Substitutions in a minibinder against a Pseudoalteromonas H repeat-associated protein

The target is an H repeat-associated protein N-terminal domain-containing protein from Pseudoalteromonas.

Target sequence: MSFIDHVSIIEDPRKGINVKYDFIDILFLAFSAVISGAEGGQDIEYFGHDKLDWLRLHRHFKQGIPVDDTIAPIIRAISPDQFNQALINWVSEVRLR

Starting minibinder: QSLLQRLISLLRQFFKIGRDFFRRNDIGWDEWFDKHEEYGEVAFDVFQVIIAAEDDEDDEDDEEALESLVEKFEEALEDLERRQ

Predicted complex (target, then binder):
């Protein structure tokens, strides 16, 4: 199971809203940024622009990097336990070869 | 144990320290460690290496670079645990 697969179990909290940005792209961005020390939607947006070439090695980001106002509500809906559990489950199941 | 397997083990330790800190303090990621800026860069470097290896990329990493990263992250985790 890849990193993307592990984070994908998190449910999209955006109820009744047509979404421009892929939810899994936002999750990958947010997890990567937070691991690097980002705090909140603005930091994650800046991280996304700074690391876009790397991010696109793994996800398409067809619409580029969303702004803070798109990122922040999604991050606030993810509990610390959900976030931590996804990371720990992934790193415990990583297989090389 | 390969250097990559060591990095995975260290990253697992890092995530567990974070989880325990969040649970003890009832906080979110936006309040992660007073010193997360100090640890975030090396943690992200380790994350990148592991993700690349998981995707079965055939580029052989420089063994000296991997050894240096392991030492850097080991030192960071020892420092972090001493502050607990």
């Amino acid at each position: 199971m890849s990193f993307i697969d592990h984070v994908s179990i998190i449910e999209d909290p955006r109820k009744g809203i047509n979404v421009k940005y892929d939810f899994i792209d936002i999750l990958f961005l947010a997890f990567s940024a937070v691991i690097s020390g980002a705090e909140g939607g603005q930091d994650i947006e800046y991280f996304g622009h700074d690391k876009l070439d790397w991010l696109r090695l793994h996800r398409h980001f067809k619409q580029g990097i969303p702004v803070d106002d798109t990122i922040a509500p999604i991050i606030r809906a993810i509990s610390p336990d959900q976030f931590n559990q996804a990371l720990i489950n992934w790193v415990s199941e990583v297989r090389l070869r | 144990q390969s250097l990559l397997q060591r990095l995975i083990s260290l990253l697992r330790q890092f995530f567990k320290i974070g989880r325990d800190f969040f649970r003890r303090n009832d906080i979110g990621w936006d309040e992660w460690f007073d010193k997360h800026e100090e640890y975030g860069e090396v943690a992200f470097d380790v994350f990148q290496v592991i993700i690349a290896a998981e995707d079965d990329e055939d580029d052989e990493d420089d063994e000296e670079a991997l050894e240096s990263l392991v030492e850097k992250f080991e030192e960071a985790l020892e420092d972090l645990e001493r502050r607990q």

All structures and binding effects described here were computed, and none was measured at the bench.

In the first round, R12F+D30A+F47Y+D55N scored far below the starting design, which remained the template, the best design so far. Binder Y47 kept the phenylalanine's contacts and added a hydrogen bond to target S32, N55 still bonded to target H58, and A30 settled against target E39. Binder F12 spread from target V91 to S92 and R95, while the first helix let go of target L96 and P80. Those losses, or the cost of burying a hydroxyl, may have outweighed the gains.

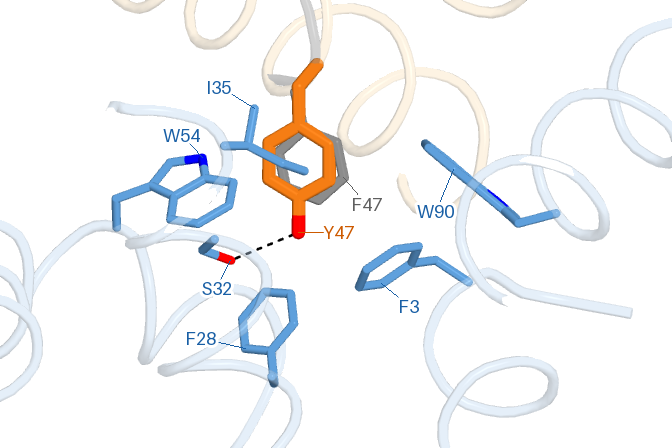
F47Y beside target F3, S32, I35, W54 and W90, with the old side chain gray, the new one orange and target residues blue. Each close-up shows one of several predicted models, with close polar atoms joined by dashes; the text goes by what most predictions agree on, which may be fewer bonds.

Next, L11M+R12F+W29S+E41H was predicted to impair binding severely, and the variant could not be docked reliably. In the template, binder L11 had rested on target W90 and V91, and binder W29 had covered target V34, F83, N84 and L87. Several nonpolar contacts were disturbed at once, so no single substitution could be blamed.

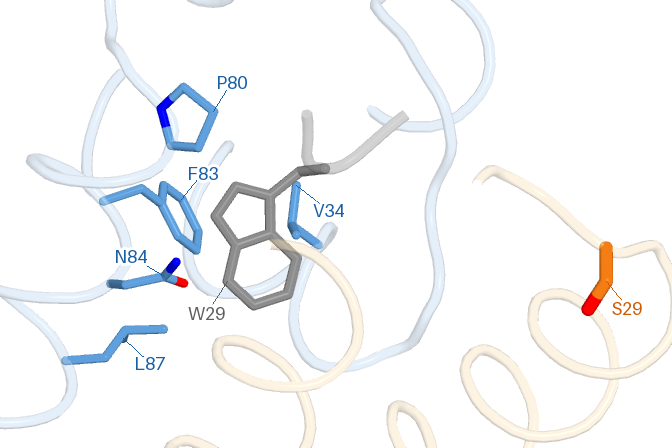
W29S, overlaid on the earlier pose, near target V34, P80, F83, N84 and L87.

F22Q was predicted to improve binding and became the template. Binder F22, in the first helix, had lain against target P80 and N84, whereas glutamine formed a hydrogen bond with N84. An amide can both donate and accept hydrogen bonds, which probably made it a better partner for asparagine than an aromatic ring.

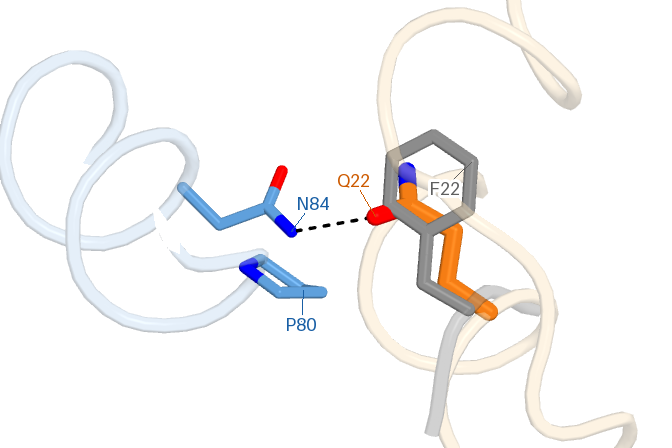
F22Q with target P80 and N84.

With K16F+E31K+G40R+F47L, predicted binding was much weaker. Binder L47 still met target F3, S32, I35 and W90 but no longer reached W54, which binder I51 now touched. Binder F16 kept the lysine's contact with target I88, R40 lay against target S36 and G37, and K31 found no lasting partner. Leucine may have underfilled the aromatic pocket, although the arginine could also have crowded the interface.

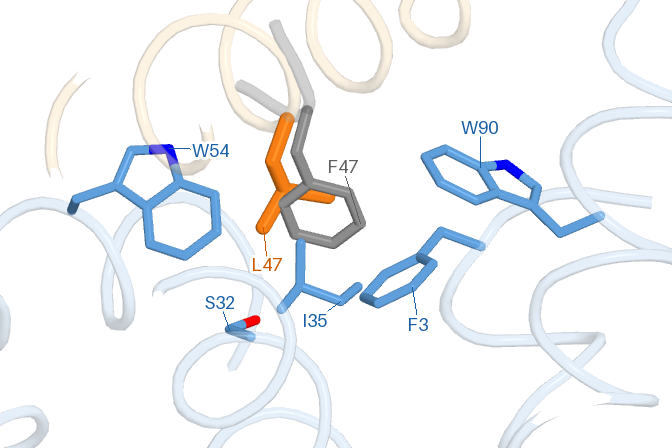
F47L among target F3, S32, I35, W54 and W90.

R23Q+E31I+E37I+F44I was predicted to be strongly deleterious and gave no dependable complex. It removed the charge behind the salt bridge from binder R23 to target D81, and the ring of binder F44, which had sat among target S36, F47, K51 and W54. The two binder glutamates had only grazed the target. Losing the ring was a plausible cause, since isoleucine offers no comparable flat face.

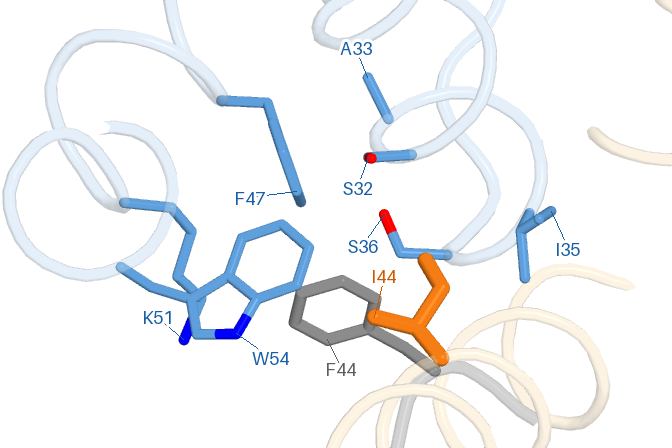
F44I, overlaid on the earlier pose, near target S36, F47, K51 and W54.

For L4I+I8T+L11F+E54N, predicted affinity was far lower, and the binder adopted a different pose. Binder L4, I8 and L11 had formed a nonpolar stripe over target W90, V91, V94 and L96, while binder E54 had hydrogen-bonded to W90. Their replacements ended up around target V34, I35 and E39 instead. The original residues together seem to have held the binder in register.

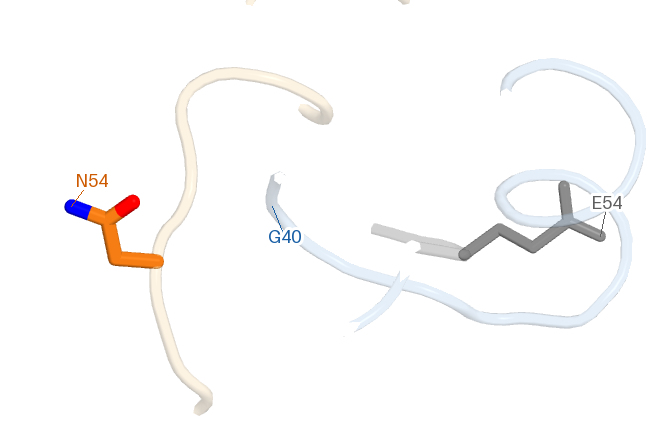
E54N near target G40, with the old binder overlaid on the new pose.

Q48E was predicted to be neutral, and the template was kept. Like the glutamine, binder E48 leaned on target W54, and it added a hydrogen bond there, while binder F44 lost touch with target K51. The new bond may simply have been offset by that loss or by the cost of partly desolvating a charge.

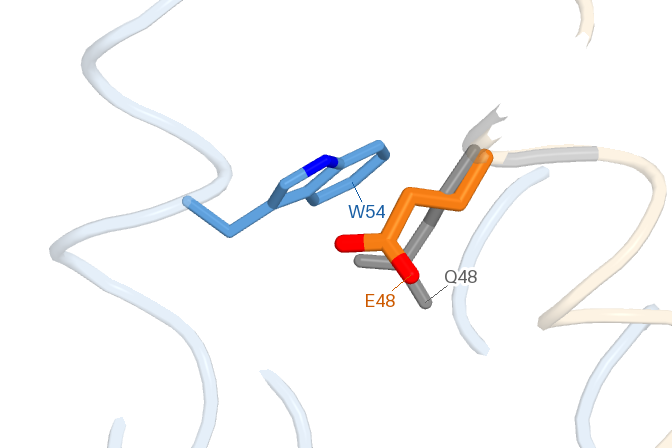
Q48E beside target W54.

The next round, K16A+E31D+F47G+E54S, scored far below the template and yielded no trustworthy pose. Glycine left nothing to fill the target pocket around binder position 47, and it also tends to destabilize helices. Serine was probably too short to reproduce the bond from binder E54 to target W90, and alanine offered less to target I88 than binder K16 had.

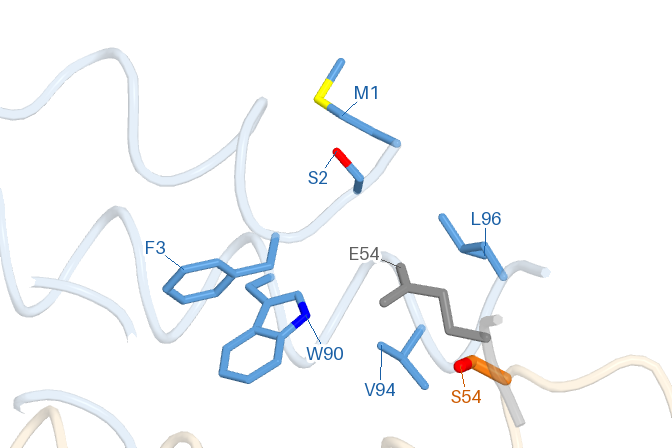
E54S with target S2, F3, W90, V94 and L96.

L4I+F44W+I50G+I51L was predicted to impair binding heavily, and its placement on the target was uncertain. Binder I50 and I51, in the second helix, had both touched target W90, with I50 also reaching V94 and I51 reaching F3 and H58. Glycine would leave a gap in this cluster, and the larger ring at binder position 44 may have fitted poorly.

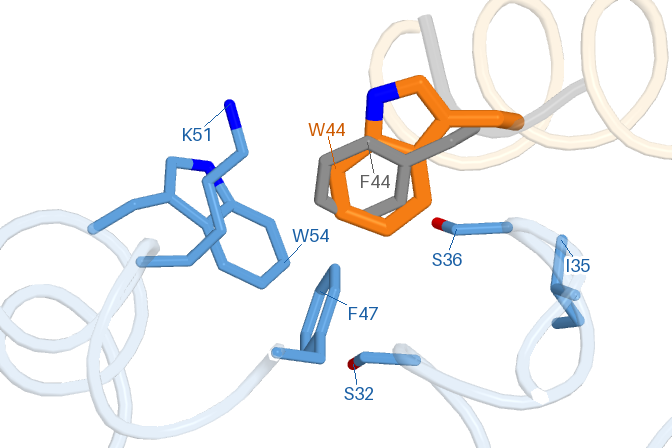
F44W among target S36, F47, K51 and W54.

Predicted binding was much weaker for F15Y+E37M+A53Q+E54H, with no reliable structure of the complex. Binder F15 had occupied a nonpolar patch of target I35, L87, I88, W90 and V91, where a tyrosine hydroxyl might lack a partner. The glutamate that bonded to target W90 was replaced too. Binder E37 and A53 had been peripheral, making them less obvious suspects.

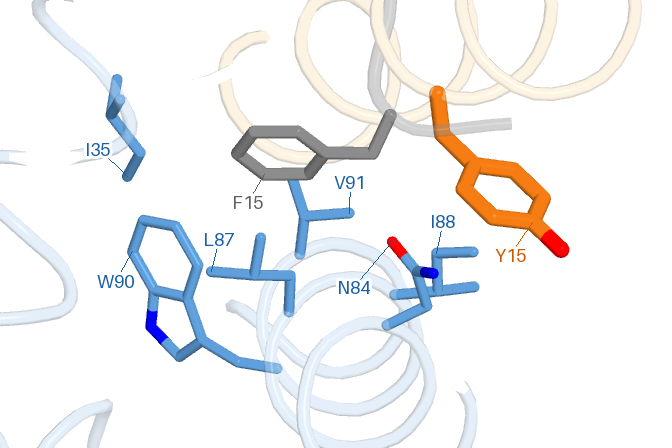
F15Y, overlaid on the earlier pose, near target I35, L87, I88, W90 and V91.

Q5R+D34L+F47W+E54K was predicted to be highly deleterious and also left the pose unresolved. Removing binder D34 should have eased repulsion from target E39 and D43, but any such benefit was hidden. Tryptophan may have been too bulky for the pocket at binder position 47, and lysine at binder position 54 cannot accept a hydrogen bond from target W90.

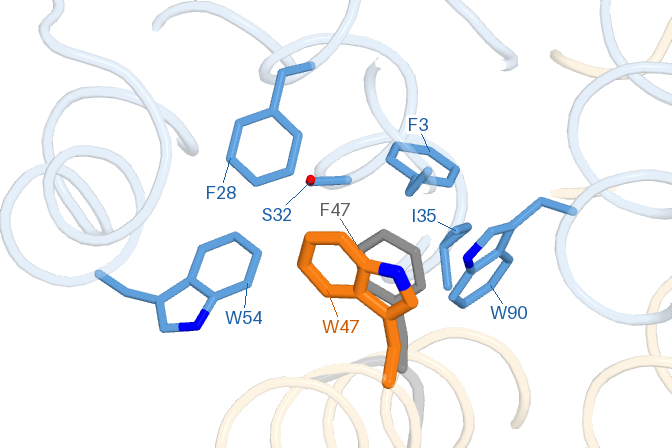
F47W, overlaid on the earlier pose, near target F3, S32, I35, W54 and W90.

R12K+R19A+W29P+D30A scored above the template and replaced it. Binder K12 stayed against target V91 and S92 and gained a hydrogen bond to S92, while A19 kept target N84 but gave up I88. In the outgoing template, binder W29 had touched target V34, I75, I78, P80 and F83, bonding to the I78 backbone, whereas proline met only P80 and F83. Binder D30 had bonded to the backbone of target G40 but sat near the like charge of E39, and alanine removed both interactions.

Elsewhere, binder F33 gained target L87, binder F44 lost target S36, and the salt bridge from binder R23 to target D81 disappeared. Relief of repulsion and a proline suited to the start of a helix may have helped, but neither was tested alone, and D30A had also been in the first round's low-scoring variant.

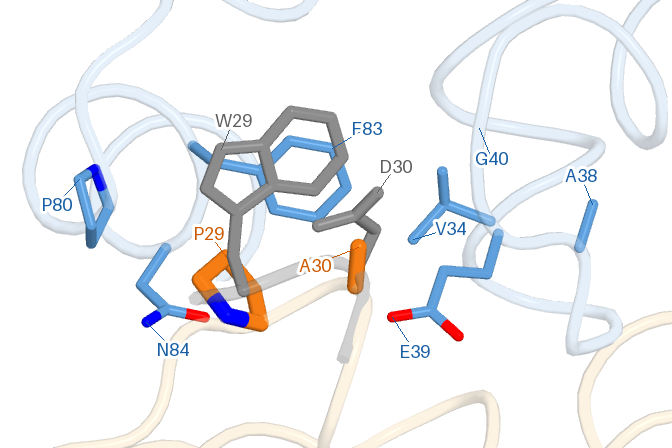
W29P+D30A with target V34, E39, G40, P80 and F83.

With L11I+K16N+P29V+F44L, predicted affinity was far lower. Binder L44 touched target S36 instead of F47, K51 and W54. Binder I11 lost target W90, N16 only brushed target I88, and binder F15 came away from target W90 and V91. Binder V29 preserved the proline's contacts, and the salt bridge to target D81 returned. Loosened packing on both helices was the likely cause.

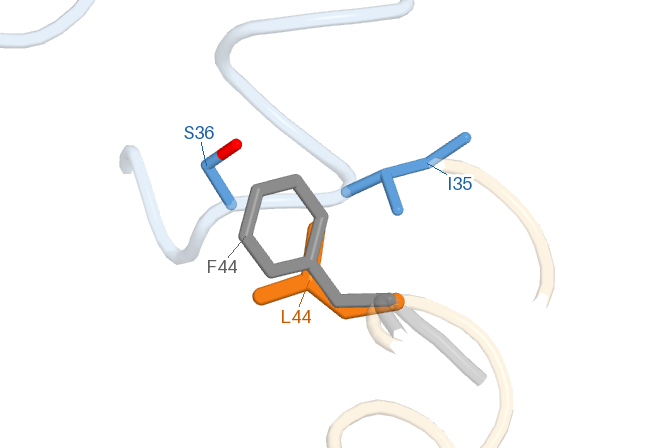
F44L near target I35 and S36, with the old binder overlaid on the new pose.

I51Y was predicted to impair binding. The binder's tyrosine kept target F3 and H58 and reached F28, but lost W90. Although binder I8 gained target V91, binder F15 parted from target W90, binder F47 from target S32, and binder E54 from target S2. The larger side chain apparently pushed its neighbors out of place.

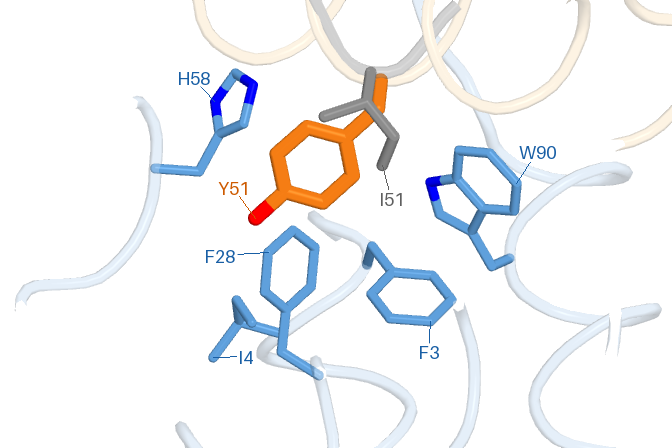
I51Y with target F3, F28, H58 and W90.

K16Y+A43G+I50V+I51L scored below the template. Binder V50 and Y16 kept their predecessors' partners, while L51 exchanged target W90 for F28 and W54. Binder G43 lost a marginal contact with target I35, and binder F15 lost I35 as well. Leucine, like tyrosine, thus left W90, suggesting that isoleucine's shape suited binder position 51, though the accompanying substitutions could have contributed.

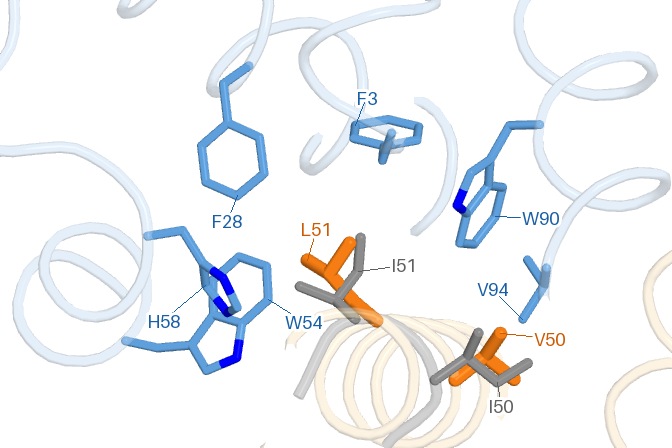
I51L+I50V with target F3, F28, W54, H58, W90 and V94.

F15P was predicted to be severely deleterious, and no credible pose emerged. It removed the binder ring that had covered target I35, L87, W90 and V91. Proline also lacks the backbone amide hydrogen needed in the middle of a helix, so the result could reflect damage to the fold as well as lost contact.

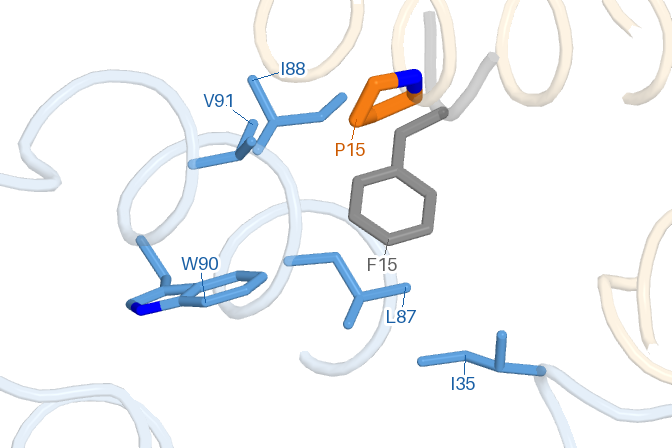
F15P, overlaid on the earlier pose, near target I35, L87, I88, W90 and V91.

K12R left predicted binding essentially unchanged, and lysine was retained. The binder's arginine made the same contacts with target V91 and S92, including the hydrogen bond. Either long, basic side chain appeared to serve, which suggested that R12K had contributed little to the earlier improvement.

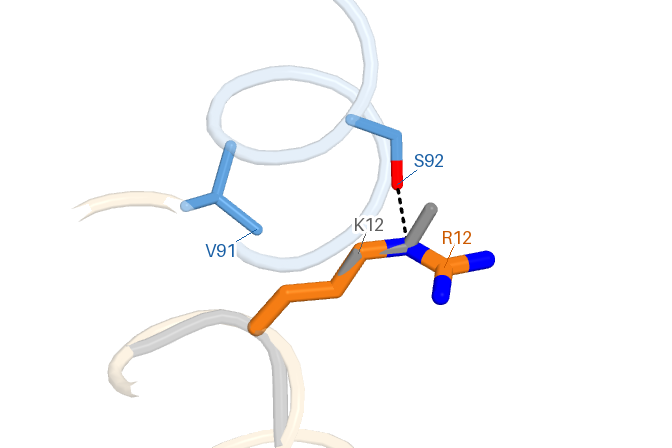
K12R beside target V91 and S92.

For Q5N+Q22N+D34S+Q48Y, predicted binding was weaker. Binder S34 replaced a repulsion from target E39 with a hydrogen bond, Y48 stayed on target W54, and N5 remained at the fringe near target L96. However, binder N22 lost the glutamine's hydrogen bond to target N84, and binder F44 lost target K51. Asparagine is shorter by a methylene, and that lack of reach may have outweighed the gain at E39.

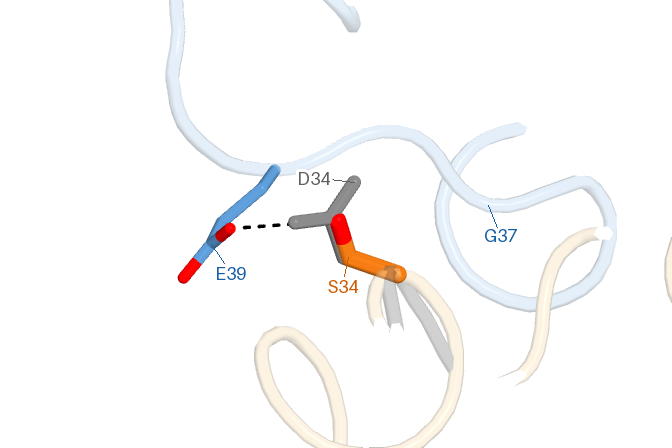
D34S with target G37 and E39.

D56G was predicted to be neutral and was not carried forward. Binder D56, in a loop, had formed a salt bridge with target R97, whereas glycine made no persistent contact. A salt bridge between flexible, probably solvent-exposed groups may have been worth little.

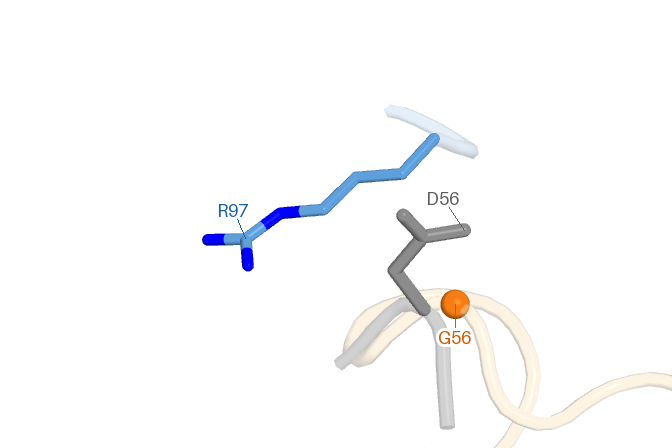
D56G near target R97.

The best design overall carried R12K+R19A+F22Q+W29P+D30A. It scored far above the starting design, and its interface was predicted with confidence.

Final minibinder: QSLLQRLISLLKQFFKIGADFQRRNDIGPAEWFDKHEEYGEVAFDVFQVIIAAEDDEDDEDDEEALESLVEKFEEALEDLERRQ

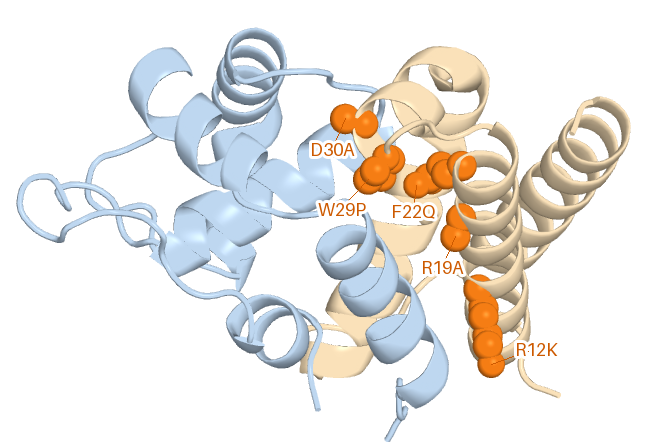
The final complex, with the target pale blue, the binder pale orange and side chains that differ from the start shown as orange spheres.

The predictions favored a closely fitted nonpolar surface around target W90. On the binder's first helix, this meant aliphatic L4, I8 and L11 along target W90, V91, V94 and L96, and F15 against target I35, L87, W90 and V91. On the second, it meant phenylalanines at 44 and 47 beside target W54, F33 against target F83 and L87, and isoleucines at 50 and 51 on W90. Apart from positions 15 and 51, the evidence came from grouped substitutions or contacts alone.

Around that core, the predictions favored glutamine at binder position 22 for target N84 and glutamate at 54 for target W90 and the F3 backbone, though the glutamate was never varied alone. Compact residues at binder positions 19, 29 and 30 were favored as a set. Binder position 12 accepted lysine or arginine, 48 accepted glutamine or glutamate, and the salt bridges to target D81 and R97 appeared dispensable. The predictions argued against proline at binder position 15, tyrosine at 51 and, less directly, resizing the core phenylalanines or placing glycine in the core. An added hydrogen bond did not rescue designs that lost packing elsewhere.